# Swapping residues in a minibinder against an S1 domain-containing protein

The target is the RNase II-type exonuclease C-terminal S1 domain-containing protein from Acidobacteriota.

Target sequence: MVQRLVKAVIGNAESPYTAAELDAIASQANLQERASRKVERKMRKIVAATVMQRHVGETFQGIVTGDTSAGVYARILRPPVDGRIVRGEQRLDVGDKVTLRLLSANPNNGFIDFAVGK

Starting binder: SFSEEDIKIIRNFFRLFIESVEEFEKSFKKEAKKSKGFSPKVRKELEKIAERALIKLFMRQLKLFIELIESLQ

Backbone model:
Amino acid sequence: MVQRLVKAVIGNAESPYTAAELDAIASQANLQERASRKVERKMRKIVAATVMQRHVGETFQGIVTGDTSAGVYARILRPPVDGRIVRGEQRLDVGDKVTLRLLSANPNNGFIDFAVGK
Amino acid sequence: SFSEEDIKIIRNFFRLFIESVEEFEKSFKKEAKKSKGFSPKVRKELEKIAERALIKLFMRQLKLFIELIESLQ
């Protein structure tokens, strides 16, 4: 939407904004959208950890979703929840299907920790 | 009906949401200072963009609250 407005204004000599002003408006719109999504992600992690507290010790089917310097991450299917694999994560690749045991869930920080295995 | 534990979870949800909205507000004020070199008309447009983003945040909070309530029932 904002990019279409920039094209229209550049093609119209009667634009009320300079190109620099249009770029600032577009940049601010993008920044605010990312900030809104960041807050939503934070709150969703807390809700997920709250839900999962009662399921500590249970086993879930999941898929490895990330392998970074910060750790190995997975998503379980039901409920759809993301967490970190903190035990048994060696030799896992993104996309691998894994059986995960829920070790802990902390609503105060949104951390959900799994171990590979039953 | 909600247990005492459920009420505690709901209270914690809103406490954390309020903190997140306050962080959003601080981030907006910081970015607004960077725009002081632009005309008042441009600054007003940037404020409208921030207001729309805050409304979207509130609407998404309502969706998350419904999800939380459903997960407690």
């Amino acid at each position: 939407m904002v990019q279409r407005l920039v094209k229209a204004v550049i093609g119209n000599a009667e634009s009320p904004y300079t190109a620099a002003e249009l770029d600032a408006i577009a940049s601010q719109a993008n920044l605010q959208e990312r900030a809104s999504r960041k807050v939503e992600r934070k709150m969703r992690k807390i809700v997920a950890a709250t839900v999962m507290q009662r399921h500590v010790g249970e086993t879930f089917q999941g898929i490895v979703t990330g392998d970074t310097s910060a750790g190995v991450y997975a998503r379980i299917l039901r409920p759809p929840v993301d967490g970190r694999i903190v035990r048994g994560e060696q030799r896992l690749d993104v996309g691998d299907k894994v059986t995960l045991r829920l070790l802990s869930a902390n609503p105060n920080n949104g951390f959900i920790d799994f171990a590979v295995g039953k | 009906s909600f247990s005492e534990e459920d009420i505690k979870i709901i209270r914690n949800f809103f406490r954390l949401f309020i903190e997140s909205v306050e962080e959003f507000e601080k981030s907006f004020k910081k970015e607004a200072k960077k725009s002081k070199g632009f005309s008042p008309k441009v600054r007003k447009e940037l404020e409208k963009i921030a207001e729309r983003a805050l409304i979207k945040l509130f609407m998404r909070q309502l969706k998350l609250f419904i999800e939380l309530i459903e997960s407690l029932q």

All structures and effects described here come from computation, not from experiment.

## Round 1

Problem: The binder's Ser71 shares a backbone hydrogen bond with target Arg54. Does swapping serine 71 to glycine give a poorer binder than the parent sequence, the best design so far?

Solution: No, an equivalent one is predicted, so the parent sequence stays. Gly71 only grazes target Val51, suggesting that the bond is dispensable.

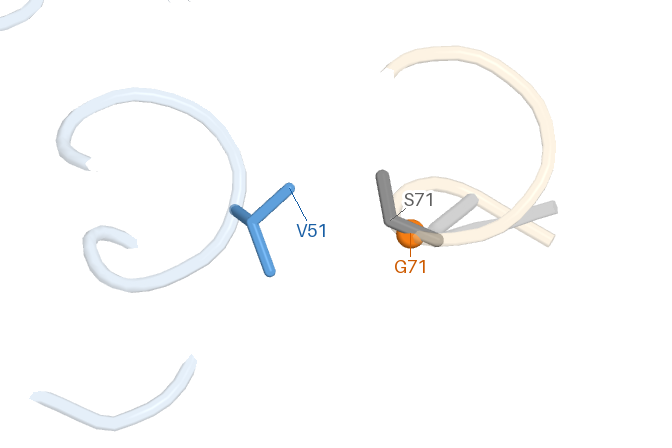
Serine 71 to glycine beside target Val51, with the old residue gray, the new orange and the target blue. Here and below, any dashes link polar atoms that lie close in one sampled model; the text counts only contacts that most of the models share.

## Round 2

Problem: Binder Phe17 lightly brushes target Met43. What's the verdict on phenylalanine 17 to lysine?

Solution: Unfavourable, with weaker predicted binding, so it is dropped. No reliable bound arrangement emerges, perhaps because a charge disrupts hydrophobic packing.

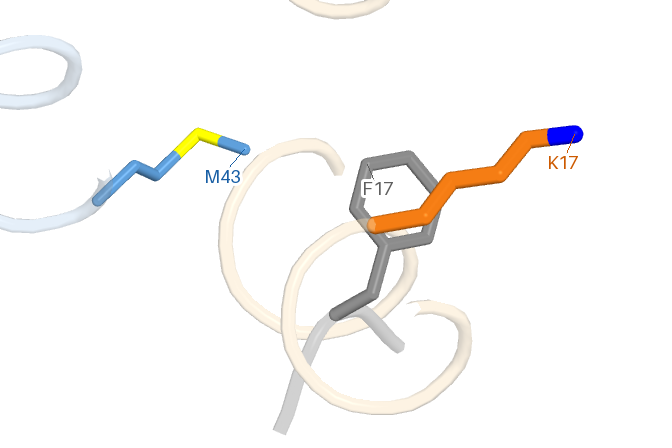
Phenylalanine 17 to lysine, with target Met43.

## Round 3

Problem: Binder Ala53 rests against target Gln32. If only improvements count, does alanine 53 to proline qualify?

Solution: It doesn't; modelled binding goes down. The binder's placement becomes uncertain, probably because proline, lacking a backbone amide hydrogen, disturbs its second helix.

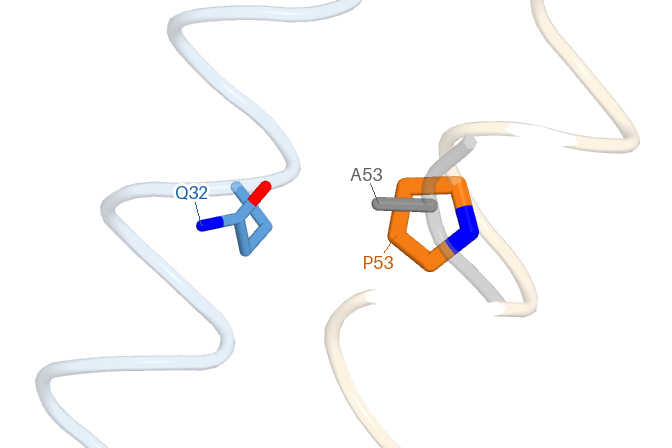
Alanine 53 to proline, with target Gln32.

## Round 4

Problem: Binder Asn12 skims target Pro107 and Asn108, while binder Leu64 lies against target Met43 and Arg44. Does asparagine 12 to serine, with leucine 64 to phenylalanine, make a poorer binder?

Solution: No, an equivalent one by prediction, and neither swap is kept. The binder shifts, with Ser12 grazing target Thr50 and Phe64 meeting target Arg44, Val47 and Ala48. Gains and losses elsewhere may cancel.

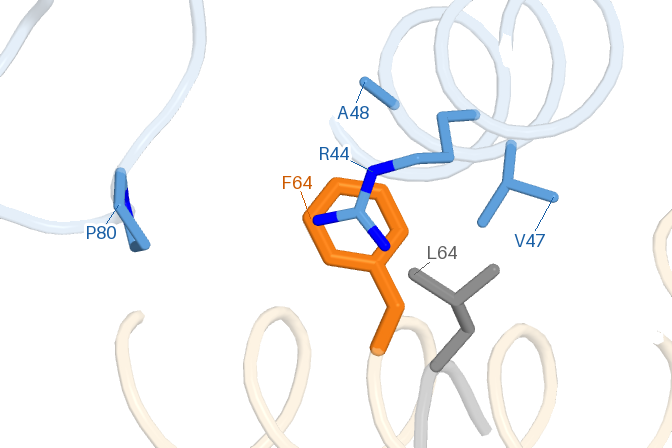
Leucine 64 to phenylalanine near target Arg44, Val47, Ala48 and Pro80, with the old binder overlaid on the new pose.

## Round 5

Problem: Binder Glu31 leans on target Leu31. What's the verdict on glutamate 31 to aspartate?

Solution: Neutral. Predicted binding is unchanged, as is the parent sequence. The shorter acid just reaches target Gln28 and Gln32, while a new salt bridge from binder Asp6 to target Arg54 may offset lost packing.

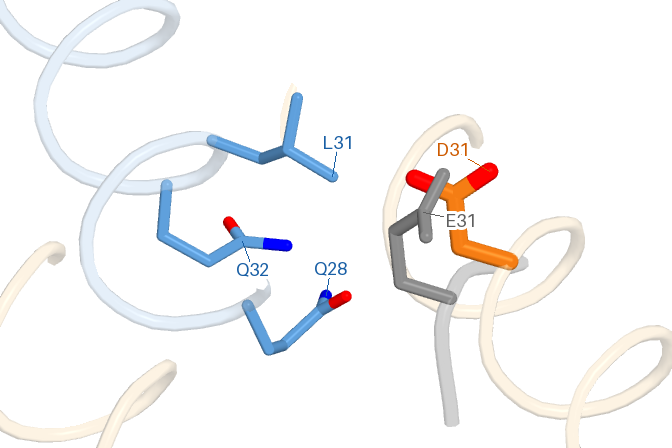
Glutamate 31 to aspartate, with target Gln28, Leu31 and Gln32.

## Round 6

Problem: Ser39, in the binder's loop, scarcely contacts target Glu21. Does serine 39 to aspartate qualify as an improvement?

Solution: It doesn't; computed binding is flat, and serine stays. Asp39 gains a backbone hydrogen bond with target Glu21, possibly offset by bringing two acids together.

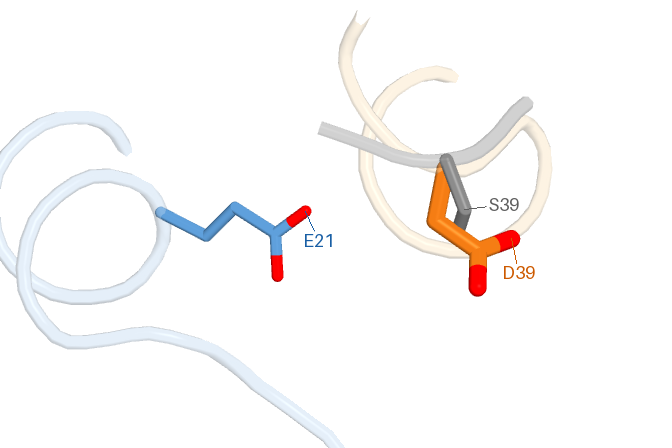
Serine 39 to aspartate near target Glu21, with the old binder overlaid on the new pose.

## Round 7

Problem: Binder Ala53 offers target Gln32 a methyl group. Is the alanine 53 to isoleucine variant a poorer binder than the parent sequence?

Solution: No, it is predicted to bind better and becomes the parent sequence. Ile53 contacts target Gln32 and Glu33, and the binder shifts, its Asp6 pairing with target Arg54. Isoleucine probably fills spare room while, unlike proline, preserving the helix.

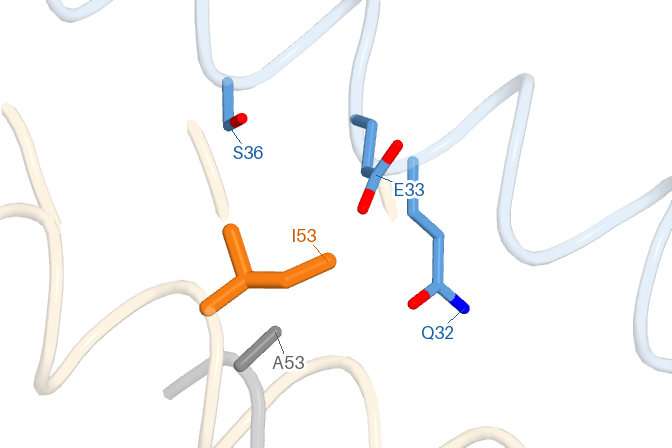
Alanine 53 to isoleucine, with target Gln32, Glu33 and Ser36.

## Round 8

Problem: Binder Leu16 touches target Ile46, and binder Phe24 covers target Ala35 and Ser36. What's the verdict on leucine 16 to tyrosine plus phenylalanine 24 to asparagine?

Solution: Unfavourable, with weaker binding expected, so both are discarded. The binder cannot be placed reliably. Tyrosine may crowd the interface, or asparagine may sacrifice hydrophobic contact, but their effects cannot be separated.

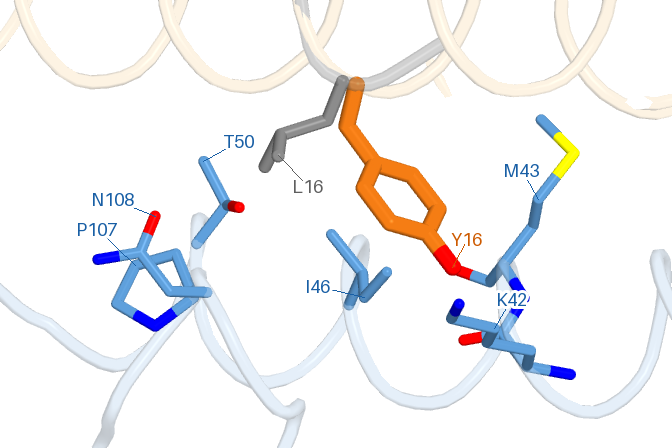
Leucine 16 to tyrosine, overlaid on the earlier pose, with target residues including Met43, Ile46 and Asn108.

## Round 9

Problem: Ser20, in the binder's first helix, sits against target Met43. Does serine 20 to glutamate earn a place?

Solution: It does; predicted binding goes up, and the swap is carried forward. Glu20 still touches target Met43 and adds packing and a salt bridge with target Lys42, which loses its bridge to binder Glu23. Glutamate's reach and negative charge probably both help.

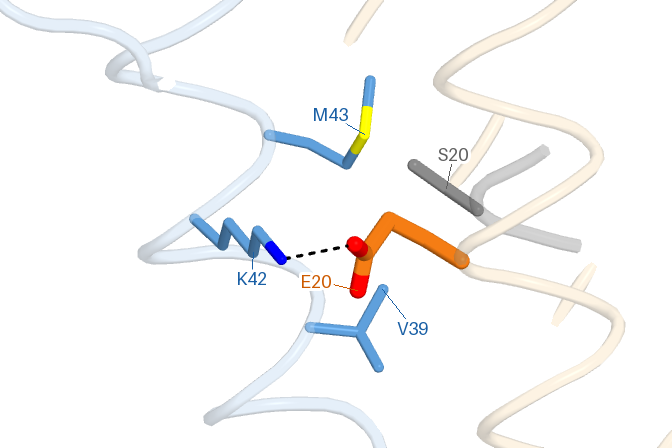
Serine 20 to glutamate, with target Val39, Lys42 and Met43.

## Round 10

Problem: Binder Leu68 nestles among target Ala48, Val51, Pro80 and Val81. Is the leucine 68 to phenylalanine variant a poorer binder?

Solution: Yes, far poorer by prediction, so leucine stays. The ring lies against target Val47, Thr50 and Val51, and distant contacts with target Gln28 and Gln32 disappear. It may be too bulky for leucine's niche.

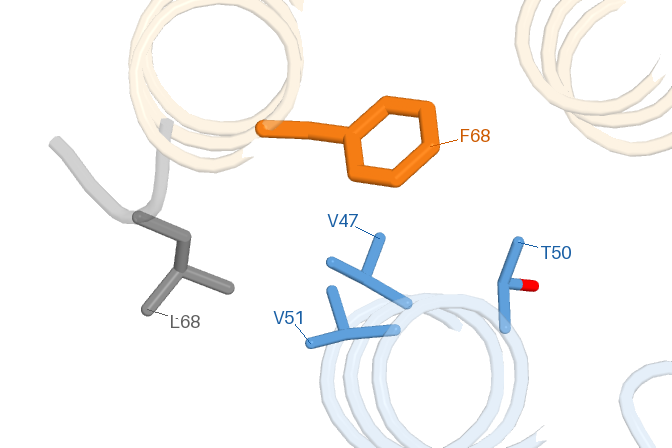
Leucine 68 to phenylalanine near target Val47, Thr50 and Val51, with the old binder overlaid on the new pose.

## Round 11

Problem: Binder Phe13 presses on target Met43 and Val47. What's the verdict on phenylalanine 13 to leucine?

Solution: Neutral. Modelled binding is unchanged, and phenylalanine remains. Leu13 only brushes target Met43, Ile46 and Thr50, but binder Phe65 now reaches that methionine, perhaps compensating.

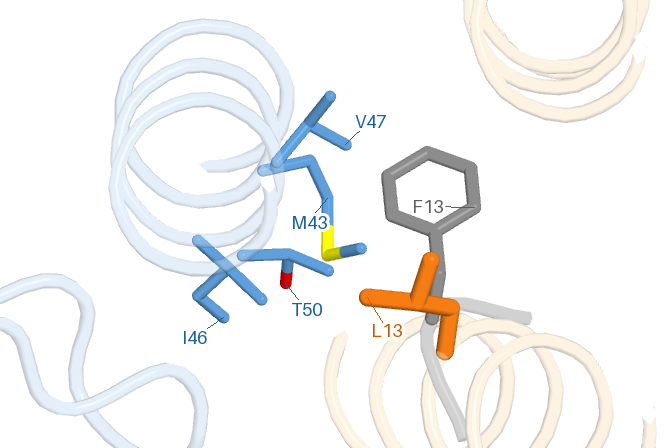
Phenylalanine 13 to leucine, with target Met43, Ile46, Val47 and Thr50.

## Round 12

Problem: Binder Phe24 lies across target Ala35, Ser36 and Val39. Does phenylalanine 24 to leucine qualify for keeping?

Solution: It qualifies; computed binding goes up, giving a new parent sequence. Leu24 touches the same residues, and some hydrogen bonds vanish elsewhere, so the contacts don't explain the gain.

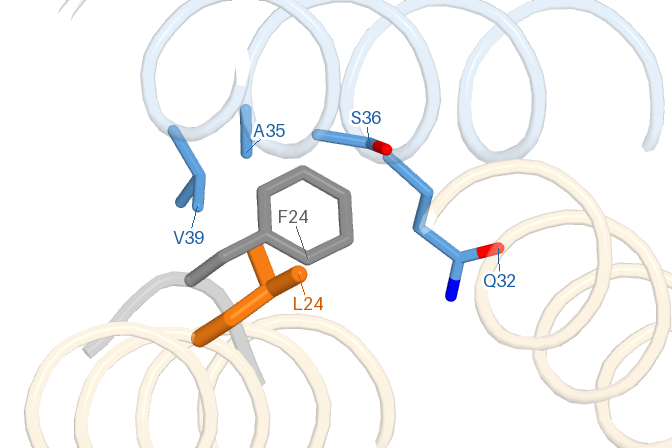
Phenylalanine 24 to leucine, with target Gln32, Ala35, Ser36 and Val39.

## Round 13

Problem: Phe38 in the binder's loop meets target Ala24, and Gln61 in its second helix meets target Met43. Does phenylalanine 38 to tyrosine, with glutamine 61 to methionine, make a poorer binder?

Solution: No, a better one is predicted, and both are kept. Tyr38 stays on target Ala24, while Met61 spans target Glu40 and Met43. Methionine may suit its hydrophobic neighbour, but either swap could be responsible.

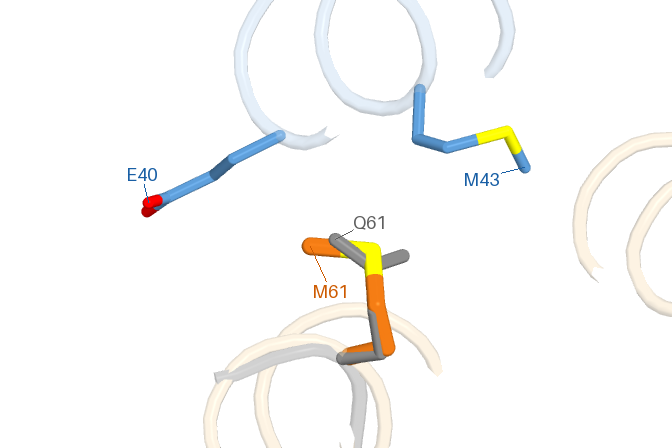
Glutamine 61 to methionine, with target Glu40 and Met43.

## Round 14

Problem: Binder Leu46 rests on target Ile25 and Gln28. What's the verdict on leucine 46 to isoleucine?

Solution: Neutral. Predicted binding holds level, so leucine stays. Ile46 keeps both partners, as seems reasonable for an equally sized hydrophobic residue.

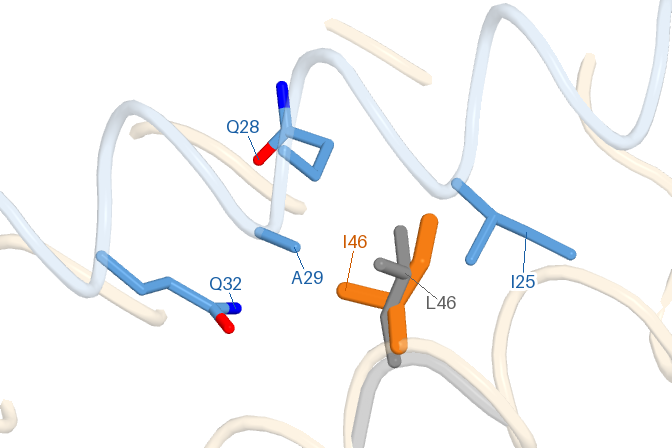
Leucine 46 to isoleucine, with target Ile25, Gln28, Ala29 and Gln32.

## Round 15

Problem: Binder Glu5 has no lasting contact with the target. Does glutamate 5 to lysine make the cut?

Solution: It doesn't; expected binding is flat. Lys5 finds no steady partner either, which probably explains why reversing the charge matters little.

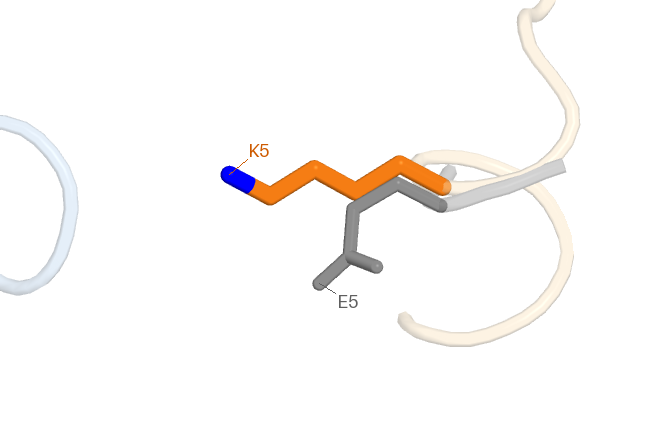
Glutamate 5 to lysine, with no target residue close enough to draw.

## Round 16

Problem: Binder Phe13 contacts target Met43 and Val47, while binder Ser71 skims target Val51 and Arg54. Does combining phenylalanine 13 to leucine with serine 71 to glycine make a poorer binder?

Solution: Yes, by prediction, and the pair is dropped. Leu13 meets target Val47 and Thr50, binder Ile9 loses that threonine, and Gly71 has no steady partner. Each swap is neutral alone in an earlier parent sequence, so small costs may add up, or the changed background may matter.

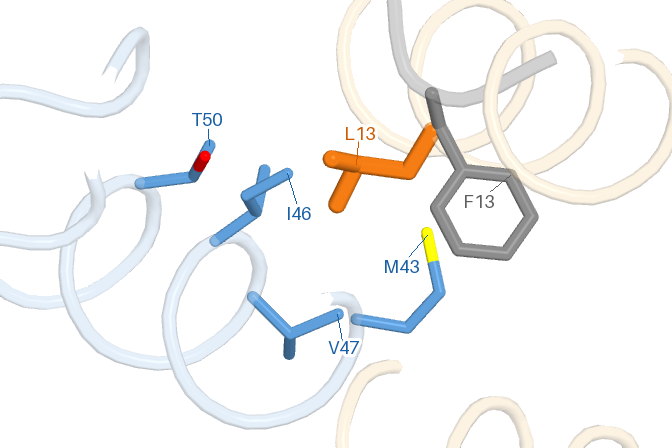
Phenylalanine 13 to leucine, with target Met43, Ile46, Val47 and Thr50.

## Round 17

Problem: Binder Val21 makes no consistent contact with the target. What's the verdict on valine 21 to leucine?

Solution: Neutral. Computed binding is unchanged, and valine remains. Leu21 also stays off the target, and a new contact between binder Ile53 and target Glu33 apparently adds little.

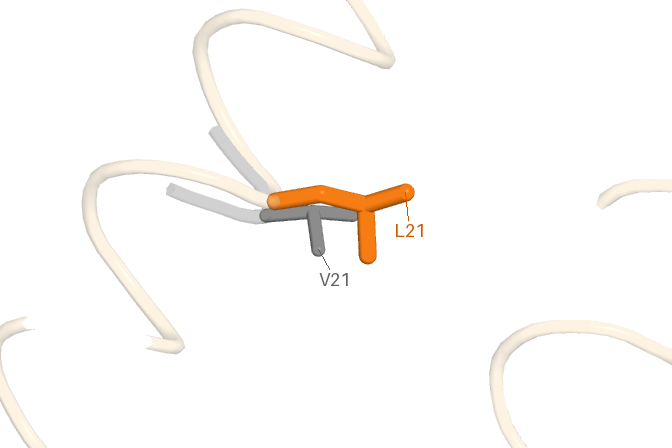
Valine 21 to leucine, with no target residue close enough to draw.

## The final design

The best design comes from round 13 and is predicted to bind far better than the start. It carries serine 20 to glutamate, phenylalanine 24 to leucine, phenylalanine 38 to tyrosine, alanine 53 to isoleucine and glutamine 61 to methionine.

Final sequence: SFSEEDIKIIRNFFRLFIEEVEELEKSFKKEAKKSKGYSPKVRKELEKIAERILIKLFMRMLKLFIELIESLQ

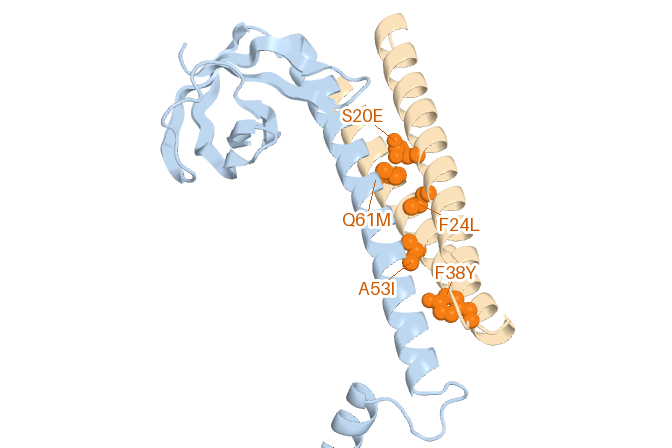
The final complex, with the target pale blue, the binder pale orange and the changed side chains as orange spheres.

## What does this target want?

The predictions favour hydrophobic side chains along both binder helices. Ile9, Phe13, Leu16, Phe17, Leu57, Met61, Leu64 and Leu68 cover the target's helical surface from Val39 to Thr50. Binder Tyr38, Val42, Leu46 and Ile49 cover the target's stretch from Tyr17 to Ala29. Between these patches, medium-sized aliphatic residues do best among those tried: leucine at binder position 24 and isoleucine at 53. The gain from binder Tyr38 and Met61 is seen only as a pair.

Complementary charges accompany this packing. Glutamate is favoured at binder position 20, facing target Lys42, while binder Arg60 and Glu67, both untested, pair with target Glu40 and Arg44 respectively.

In the binder, the predictions argue against proline at 53, lysine at 17, tyrosine at 16 combined with asparagine at 24, leucine at 13 combined with glycine at 71, and especially a bulky phenylalanine at 68.